Side-chain replacements in a minibinder against RlpA

The target, the probable endolytic peptidoglycan transglycosylase RlpA from Chitinophagaceae: MQGQSKDNASASQRTIYGLASYYANKFEGRLTANGEVFSQSKLTAACNVFPLGTKLKVTNLRNRKSVIVRTNDRLHPNTRRIIDLTYTAASKLGFIHAGLARVRIEVVTDK

The starting 63-residue binder: SEEEANRELDRLKEKILALRKAGVSSPAEKAALKELFRKYYKLAAKYGYLSYKGTEVMDKELA

This is the structural model for those sequences.
């Protein structure tokens, strides 16, 4: 079988599943882990799995809505969630009222 | 207390942002900014605003 060595560059470990939530308003104006000023109006996220600056496509598995966010922060070590989103990102995913969503997260590599 | 921590976080943030706006280029300036970031993130982590990972600005940009 030829041609299978290239698939390591697109390995499935670039896709993960888990629970998403969004930031409380008290974080507005705080510095994130990469030194940026946090804002609920931006499309950014906290995630411990990927390097900071990684672009992610986040899909709400219940309603199939998706959003692209950039990681700029890390999760508290006691958190069971895989990702925390800005309010704007969570609103676009349609889970503000529910507070939590099961999501699929995929690395976006063509930008 | 958390109230005192929030005031200190605001103070450190203001100093950090001022130095970044002015620009830092000398080793002494970078060291000063790195120390402000270290203080900020240590305090933020204590009160649940930061995880135990993710101080990459200190390790990459200001190394």
């Amino acid at each position: 079988m030829q041609g299978q060595s290239k698939d390591n560059a697109s390995a499935s470990q670039r896709t993960i599943y888990g629970l998403a939530s969004y930031y409380a308003n008290k974080f507005e104006g705080r510095l994130t882990a990469n030194g940026e000023v946090f804002s609920q109006s931006k499309l950014t996220a906290a995630c411990n799995v990927f390097p900071l600056g990684t672009k992610l496509k986040v899909t709400n598995l219940r309603n199939r809505k998706s959003v692209i966010v950039r990681t700029n922060d890390r999760l508290h070590p006691n958190t069971r969630r895989i990702i925390d989103l800005t309010y704007t990102a969570a609103s676009k995913l349609g889970f503000i009222h529910a507070g939590l969503a099961r999501v699929r997260i995929e690395v976006v590599t063509d930008k | 207390s958390e109230e005192e921590a929030n005031r200190e976080l605001d103070r450190l943030k203001e100093k950090i942002l001022a130095l970044r706006k002015a620009g830092v280029s000398s080793p002494a300036e970078k060291a000063a900014l790195k120390e402000l970031f270290r203080k900020y993130y240590k305090l933020a982590a204590k009160y649940g605003y930061l995880s135990y990972k993710g101080t990459e600005v200190m390790d990459k940009e200001l190394a």

The site centers on the target's stretch from K26 to V37, with H76 and P77 in a nearby loop. The binder meets it with its first two helices and the loop that follows them. All structures and binding outcomes here are predicted by a computational model, not measured. Each variant is made from and compared with the template, the best design so far.

Q: What does L9V+Y52F+E56M do to the starting binder?

A: The modelled interface deteriorates sharply, and no reliable pose emerges. Binder L9, in helix 1, lay against target R30, loop residue Y52 against target P77, and E56 in helix 3 had no lasting contact. Valine shortens the reach and phenylalanine removes a hydroxyl, but no one replacement can be blamed.

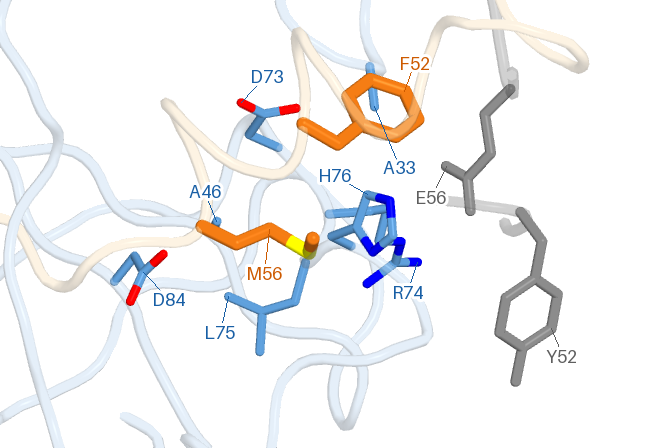
Y52F and E56M overlaid on the template's pose near target A33, R74 and H76, with old side chains gray, new ones orange and target residues blue. Only one of the repeated predictions is pictured each time, with dashes for its possible hydrogen bonds; a bond that most other predictions lack is treated as absent in the text.

Q: How does Y40K fare?

A: It is predicted to weaken binding greatly. Binder Y40, in helix 2, rested against target L31 and hydrogen-bonded to its backbone; with lysine, the model cannot place the binder confidently. A flexible, charged chain probably cannot match a ring that both covers leucine and positions a hydroxyl.

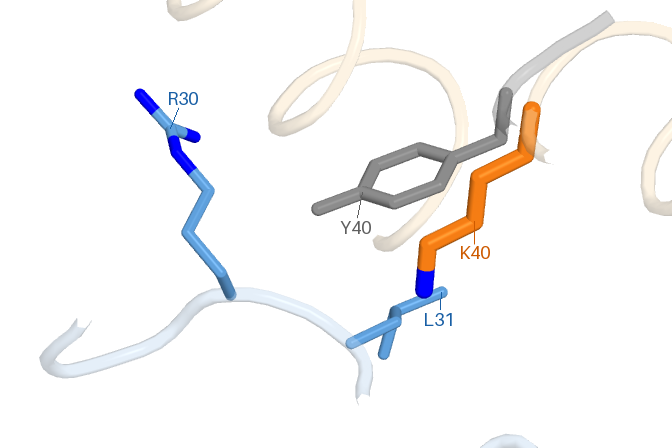
Y40K overlaid on the template's pose, beside target R30 and L31.

Q: What comes of E2L+L17H+Y49P?

A: The calculation strongly disfavors it and finds no dependable pose. In binder helix 1, E2 had no steady partner and L17 touched target V37, while loop residue Y49 lay across target K26, F27 and R30. Polar histidine may suit valine poorly, and proline removes the aromatic ring and constrains the loop; either could contribute.

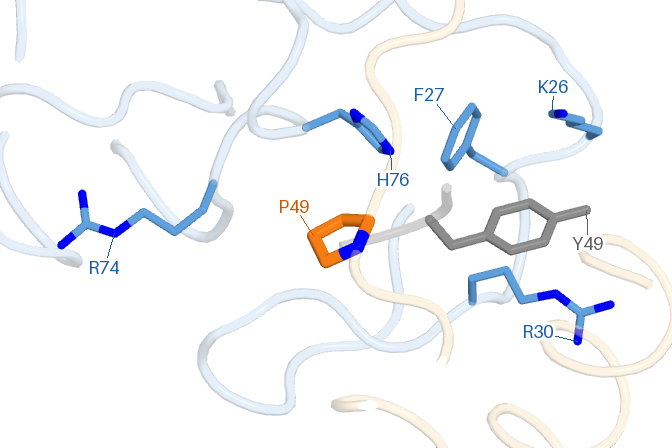
Y49P overlaid on the template's pose, near target K26, F27 and R30.

Q: And D10E+K13R+R20E, all in helix 1?

A: This is predicted to be very harmful, leaving the pose uncertain. Binder D10 formed a salt bridge with target R30, K13 hydrogen-bonded to the target's G29 backbone while lying against L31, and R20 bonded to the target's G35 backbone. Glutamate cannot donate R20's hydrogen bond, and the other replacements keep their charge but may upset the geometry.

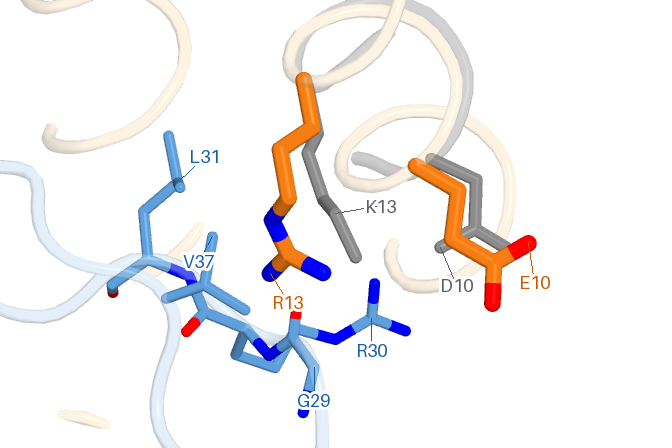
D10E and K13R overlaid on the template's pose, near target G29, R30 and L31.

Q: What is the effect of N6A+Y49E+E56Y?

A: The modelled interface deteriorates. Binder N6, in helix 1, hydrogen-bonded to target R30, which alanine only grazes. E49 trades tyrosine's broad packing for a salt bridge to that arginine, and Y56 finds no steady partner. The pose shifts and binder L50 leaves target A33. The new charge pair apparently does not repay these losses.

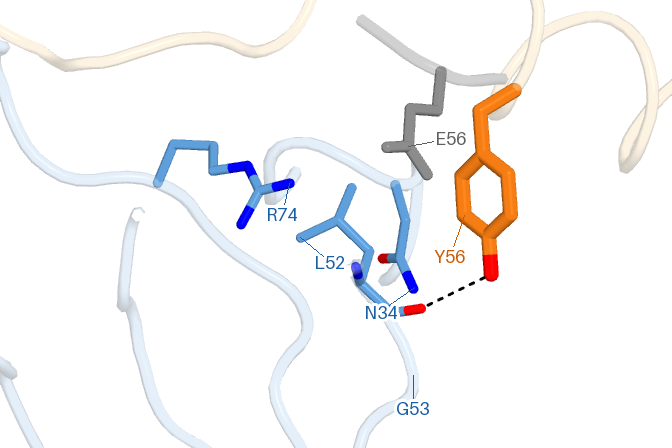
E56Y with target N34, L52 and R74.

Q: What happens with K13M?

A: Predicted binding weakens drastically, and the binder has no trustworthy placement. Methionine resembles the hydrocarbon part of lysine that lay against target L31, but lacks the amino group that bonded to the target's G29 backbone. This suggests that nonpolar contact is not enough here.

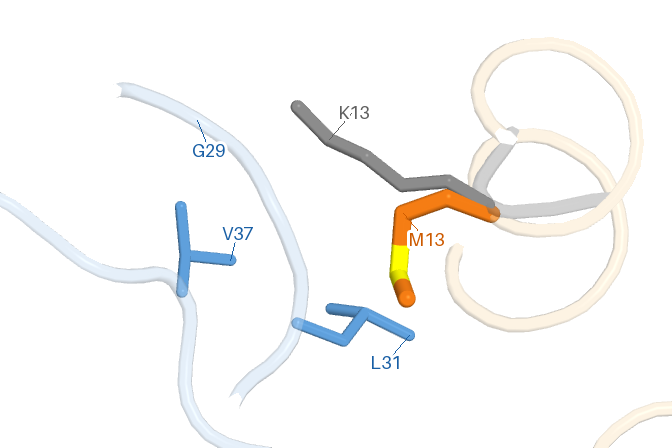
K13M overlaid on the template's pose, near target G29, L31 and V37.

Q: How does I16F+F37Y+S51Q compare?

A: The calculation favors it, and it becomes the template. In binder helix 1, F16 extends isoleucine's contact with target L31 to G35. In helix 2, F37 only brushed those residues, whereas Y37 packs against L31 and hydrogen-bonds to the target's T32 backbone. Loop residue S51 touched target H76; the longer Q51 lies against target Y23 and F27, hydrogen-bonds to D84 and pairs backbones with H76.

The pose shifts too. Binder G48, Y52 and K53 gain contacts with target K26, R74 and H76, respectively. Binder Y41 loses its bond to target G35, Y49 leaves target F27, and L50 leaves target A33. The credit belongs to the combination.

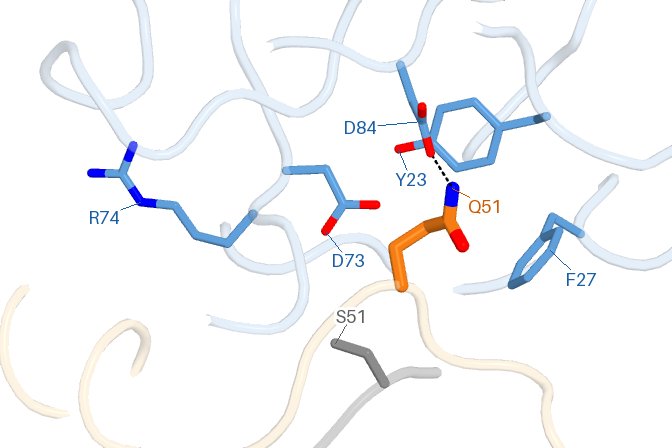
S51Q near target Y23, F27 and D84, with the old binder overlaid on the new pose.

Q: What does K13P+Y40I do?

A: The calculation strongly disfavors it and offers no credible pose. Neither new side chain can make the hydrogen bonds that binder K13 and Y40 made to the target's G29 and L31 backbone. Proline may also distort helix 1.

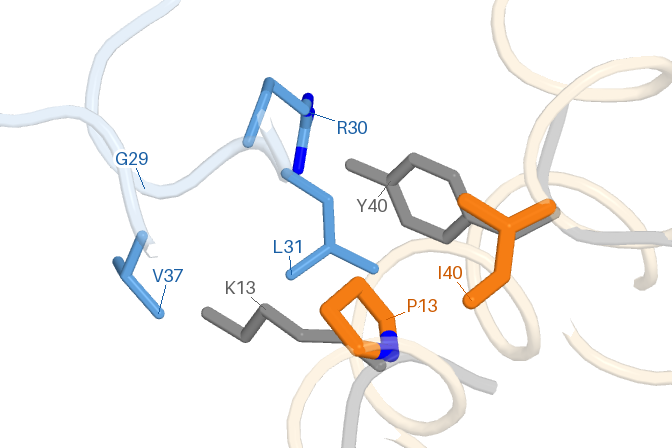
K13P and Y40I overlaid on the template's pose, near target G29, R30 and L31.

Q: What about F16W+R20V?

A: The modelled interface deteriorates severely and the pose becomes unreliable. Binder F16 sat against target L31 and G35, where tryptophan may be too bulky. Valine cannot supply R20's hydrogen bond to the G35 backbone. The two effects cannot be separated.

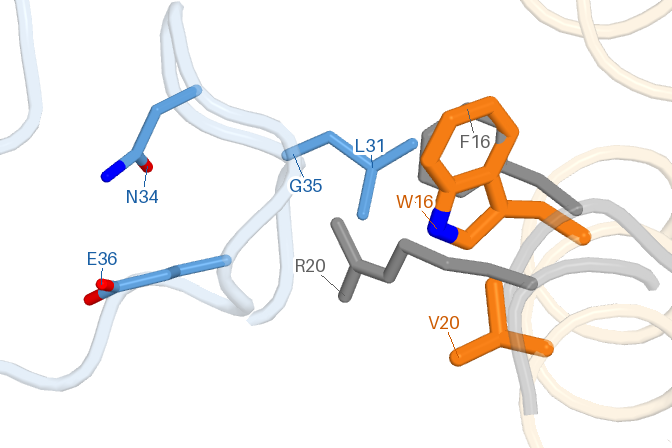
F16W and R20V near target L31, N34 and G35.

Q: How is N6D+F16Y+L50M judged?

A: It is predicted to weaken binding. Binder D6 turns a hydrogen bond with target R30 into a salt bridge, and Y16 keeps the packing against target L31 and G35. M50 skims target F27, as leucine did, and also L31. These contacts do not explain the decline.

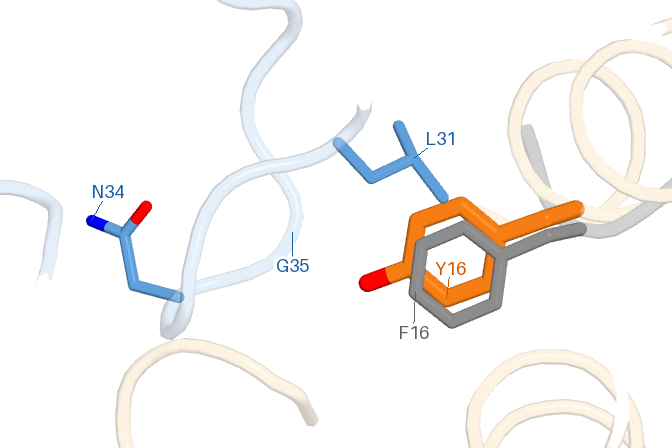
F16Y near target L31, N34 and G35.

Q: What results from K13R+L50K+Q51D?

A: The prediction is much worse, without a convincing pose. Arginine again alters the binder side chain facing target G29 and L31, and K50 adds charge where leucine only brushed target F27. D51 is shorter than glutamine and would probably repel its former partner, target D84. Any of these could be responsible.

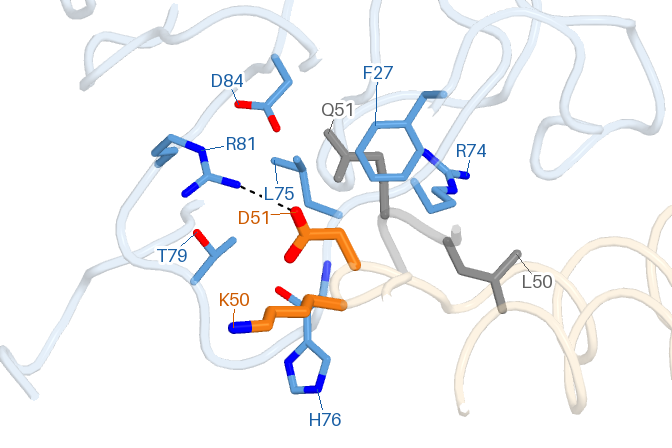
L50K and Q51D near target F27, H76 and D84.

Q: And K13Q+Q51L?

A: This pair is predicted to be very harmful, and the model settles on no firm pose. Binder Q13 is uncharged and shorter than lysine, so it may miss the target's G29 backbone. L51 might still pack against target Y23 and F27, but its side chain cannot hydrogen-bond to D84.

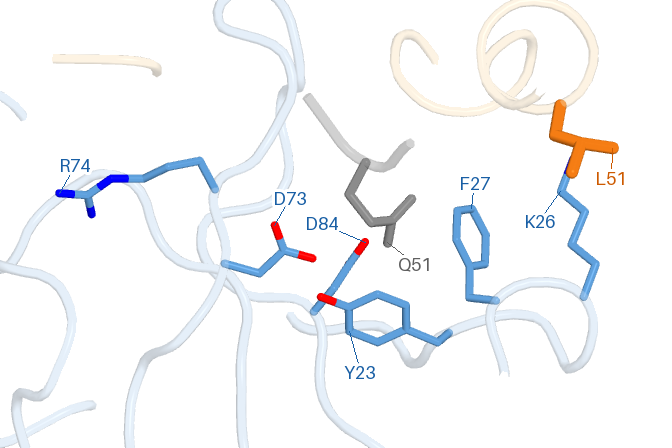
Q51L overlaid on the template's pose, near target Y23, F27 and D84.

Q: What does L50M+E61D change?

A: It is predicted to be harmless but no real help, so the template stays. Binder M50 again only skims target F27 and L31. In helix 3, E61 grazed target L52 and D61 grazes target N34. Marginal contacts replace marginal contacts, and the neutral result hints that the earlier decline with L50M came from N6D or F16Y.

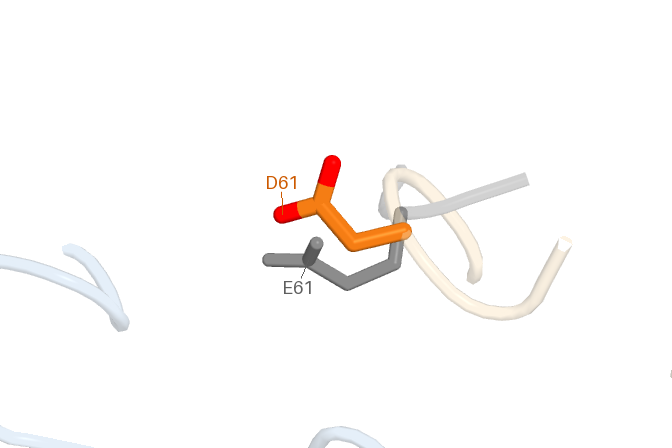
E61D with the old binder overlaid on the new pose and no target residue close enough to draw.

Q: How does Y52H+K53R fare?

A: The modelled interface is essentially unchanged, and the template is kept. Binder H52 retains tyrosine's contacts with target A33 and R74 but loses L75. R53 lies against target H76 as lysine did, and binder E61 now packs against target L52. These loop positions seem to tolerate similar side chains.

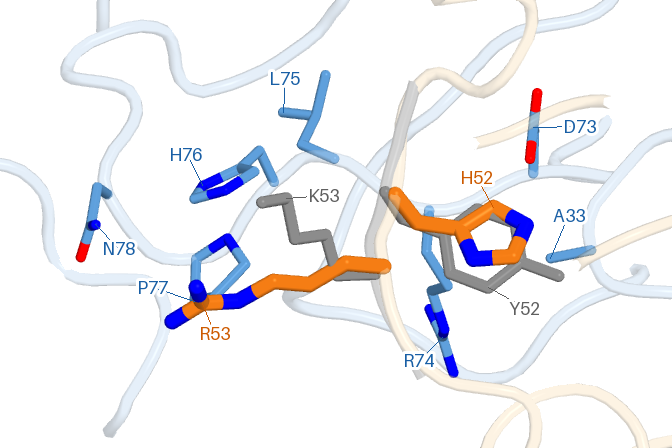
Y52H and K53R near target A33, R74, L75 and H76.

Q: What follows from F16I+E61R?

A: The modelled interface improves, making this the new template. Binder position 16 returns to isoleucine and touches only target L31. Where E61 merely grazed target L52, the long hydrogen-bond donor R61 reaches the target's N34 backbone. Binder Y41 regains its bond to target G35, although Y37 loses target L31 and T32, and Q51 loses its backbone bond with target H76. Arginine's reach plausibly helps, but neither replacement is tested alone here.

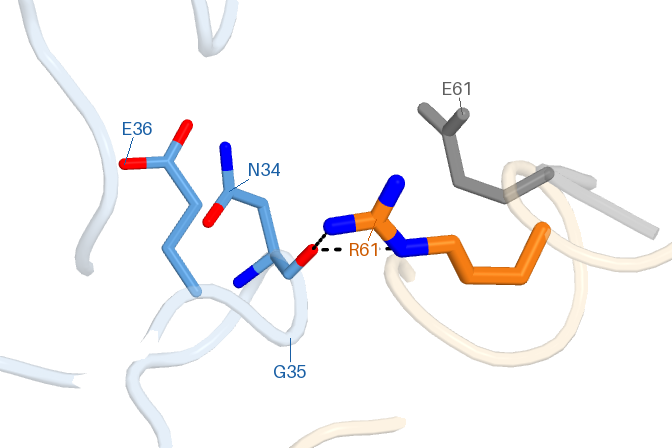
E61R near target N34, G35 and E36, with the old binder overlaid on the new pose.

Q: What does A45E do?

A: It is predicted to strengthen binding and is carried forward. Neither alanine nor glutamate at this position in binder helix 2 touches the target steadily, so the contacts do not explain the gain.

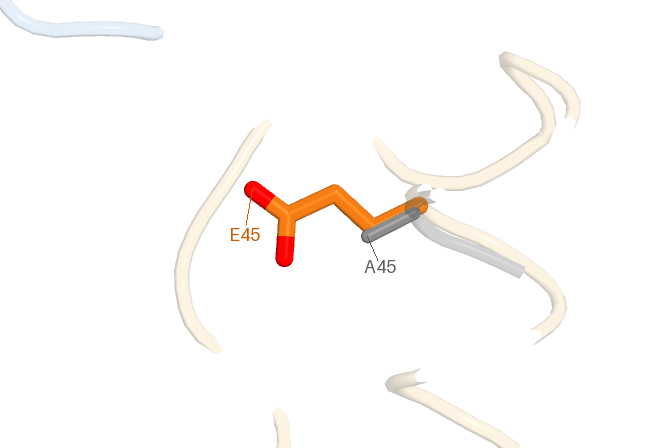
A45E, with no target residue close enough to draw.

The best design carries F37Y+A45E+S51Q+E61R, has a confidently modelled interface and is strongly favored over the start by the calculation: SEEEANRELDRLKEKILALRKAGVSSPAEKAALKELYRKYYKLAEKYGYLQYKGTEVMDKRLA

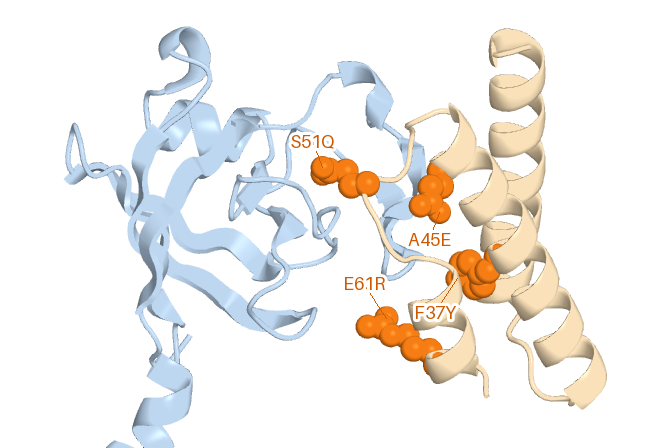
The final complex, target pale blue and binder pale orange, with side chains that differ from the start as orange spheres.

The predictions favor a binder that covers target L31 while hydrogen-bonding to the backbone around it. Binder K13 and Y40 do both and have the clearest support, since replacing either alone is very harmful in the model. Binder Y41 and R20 add backbone bonds at target T32 and G35, while I16 and L17 give nonpolar cover to target L31 and V37. Target R30 is met by polar N6, acidic D10 and the packing of L9 and Y49.

At the edges, the favored designs use a glutamine at binder position 51 to reach target Y23, F27 and D84, a ring at 52 against the target's R74 loop, and an arginine at 61 for the target's N34 backbone, though none is tested alone. E45 is favored for reasons the contacts do not reveal. The predictions argue against replacing K13, even with arginine, or losing Y40, and more tentatively against giving up R20, Y49 or Q51. Extra salt bridges to target R30 appear only in disfavored variants.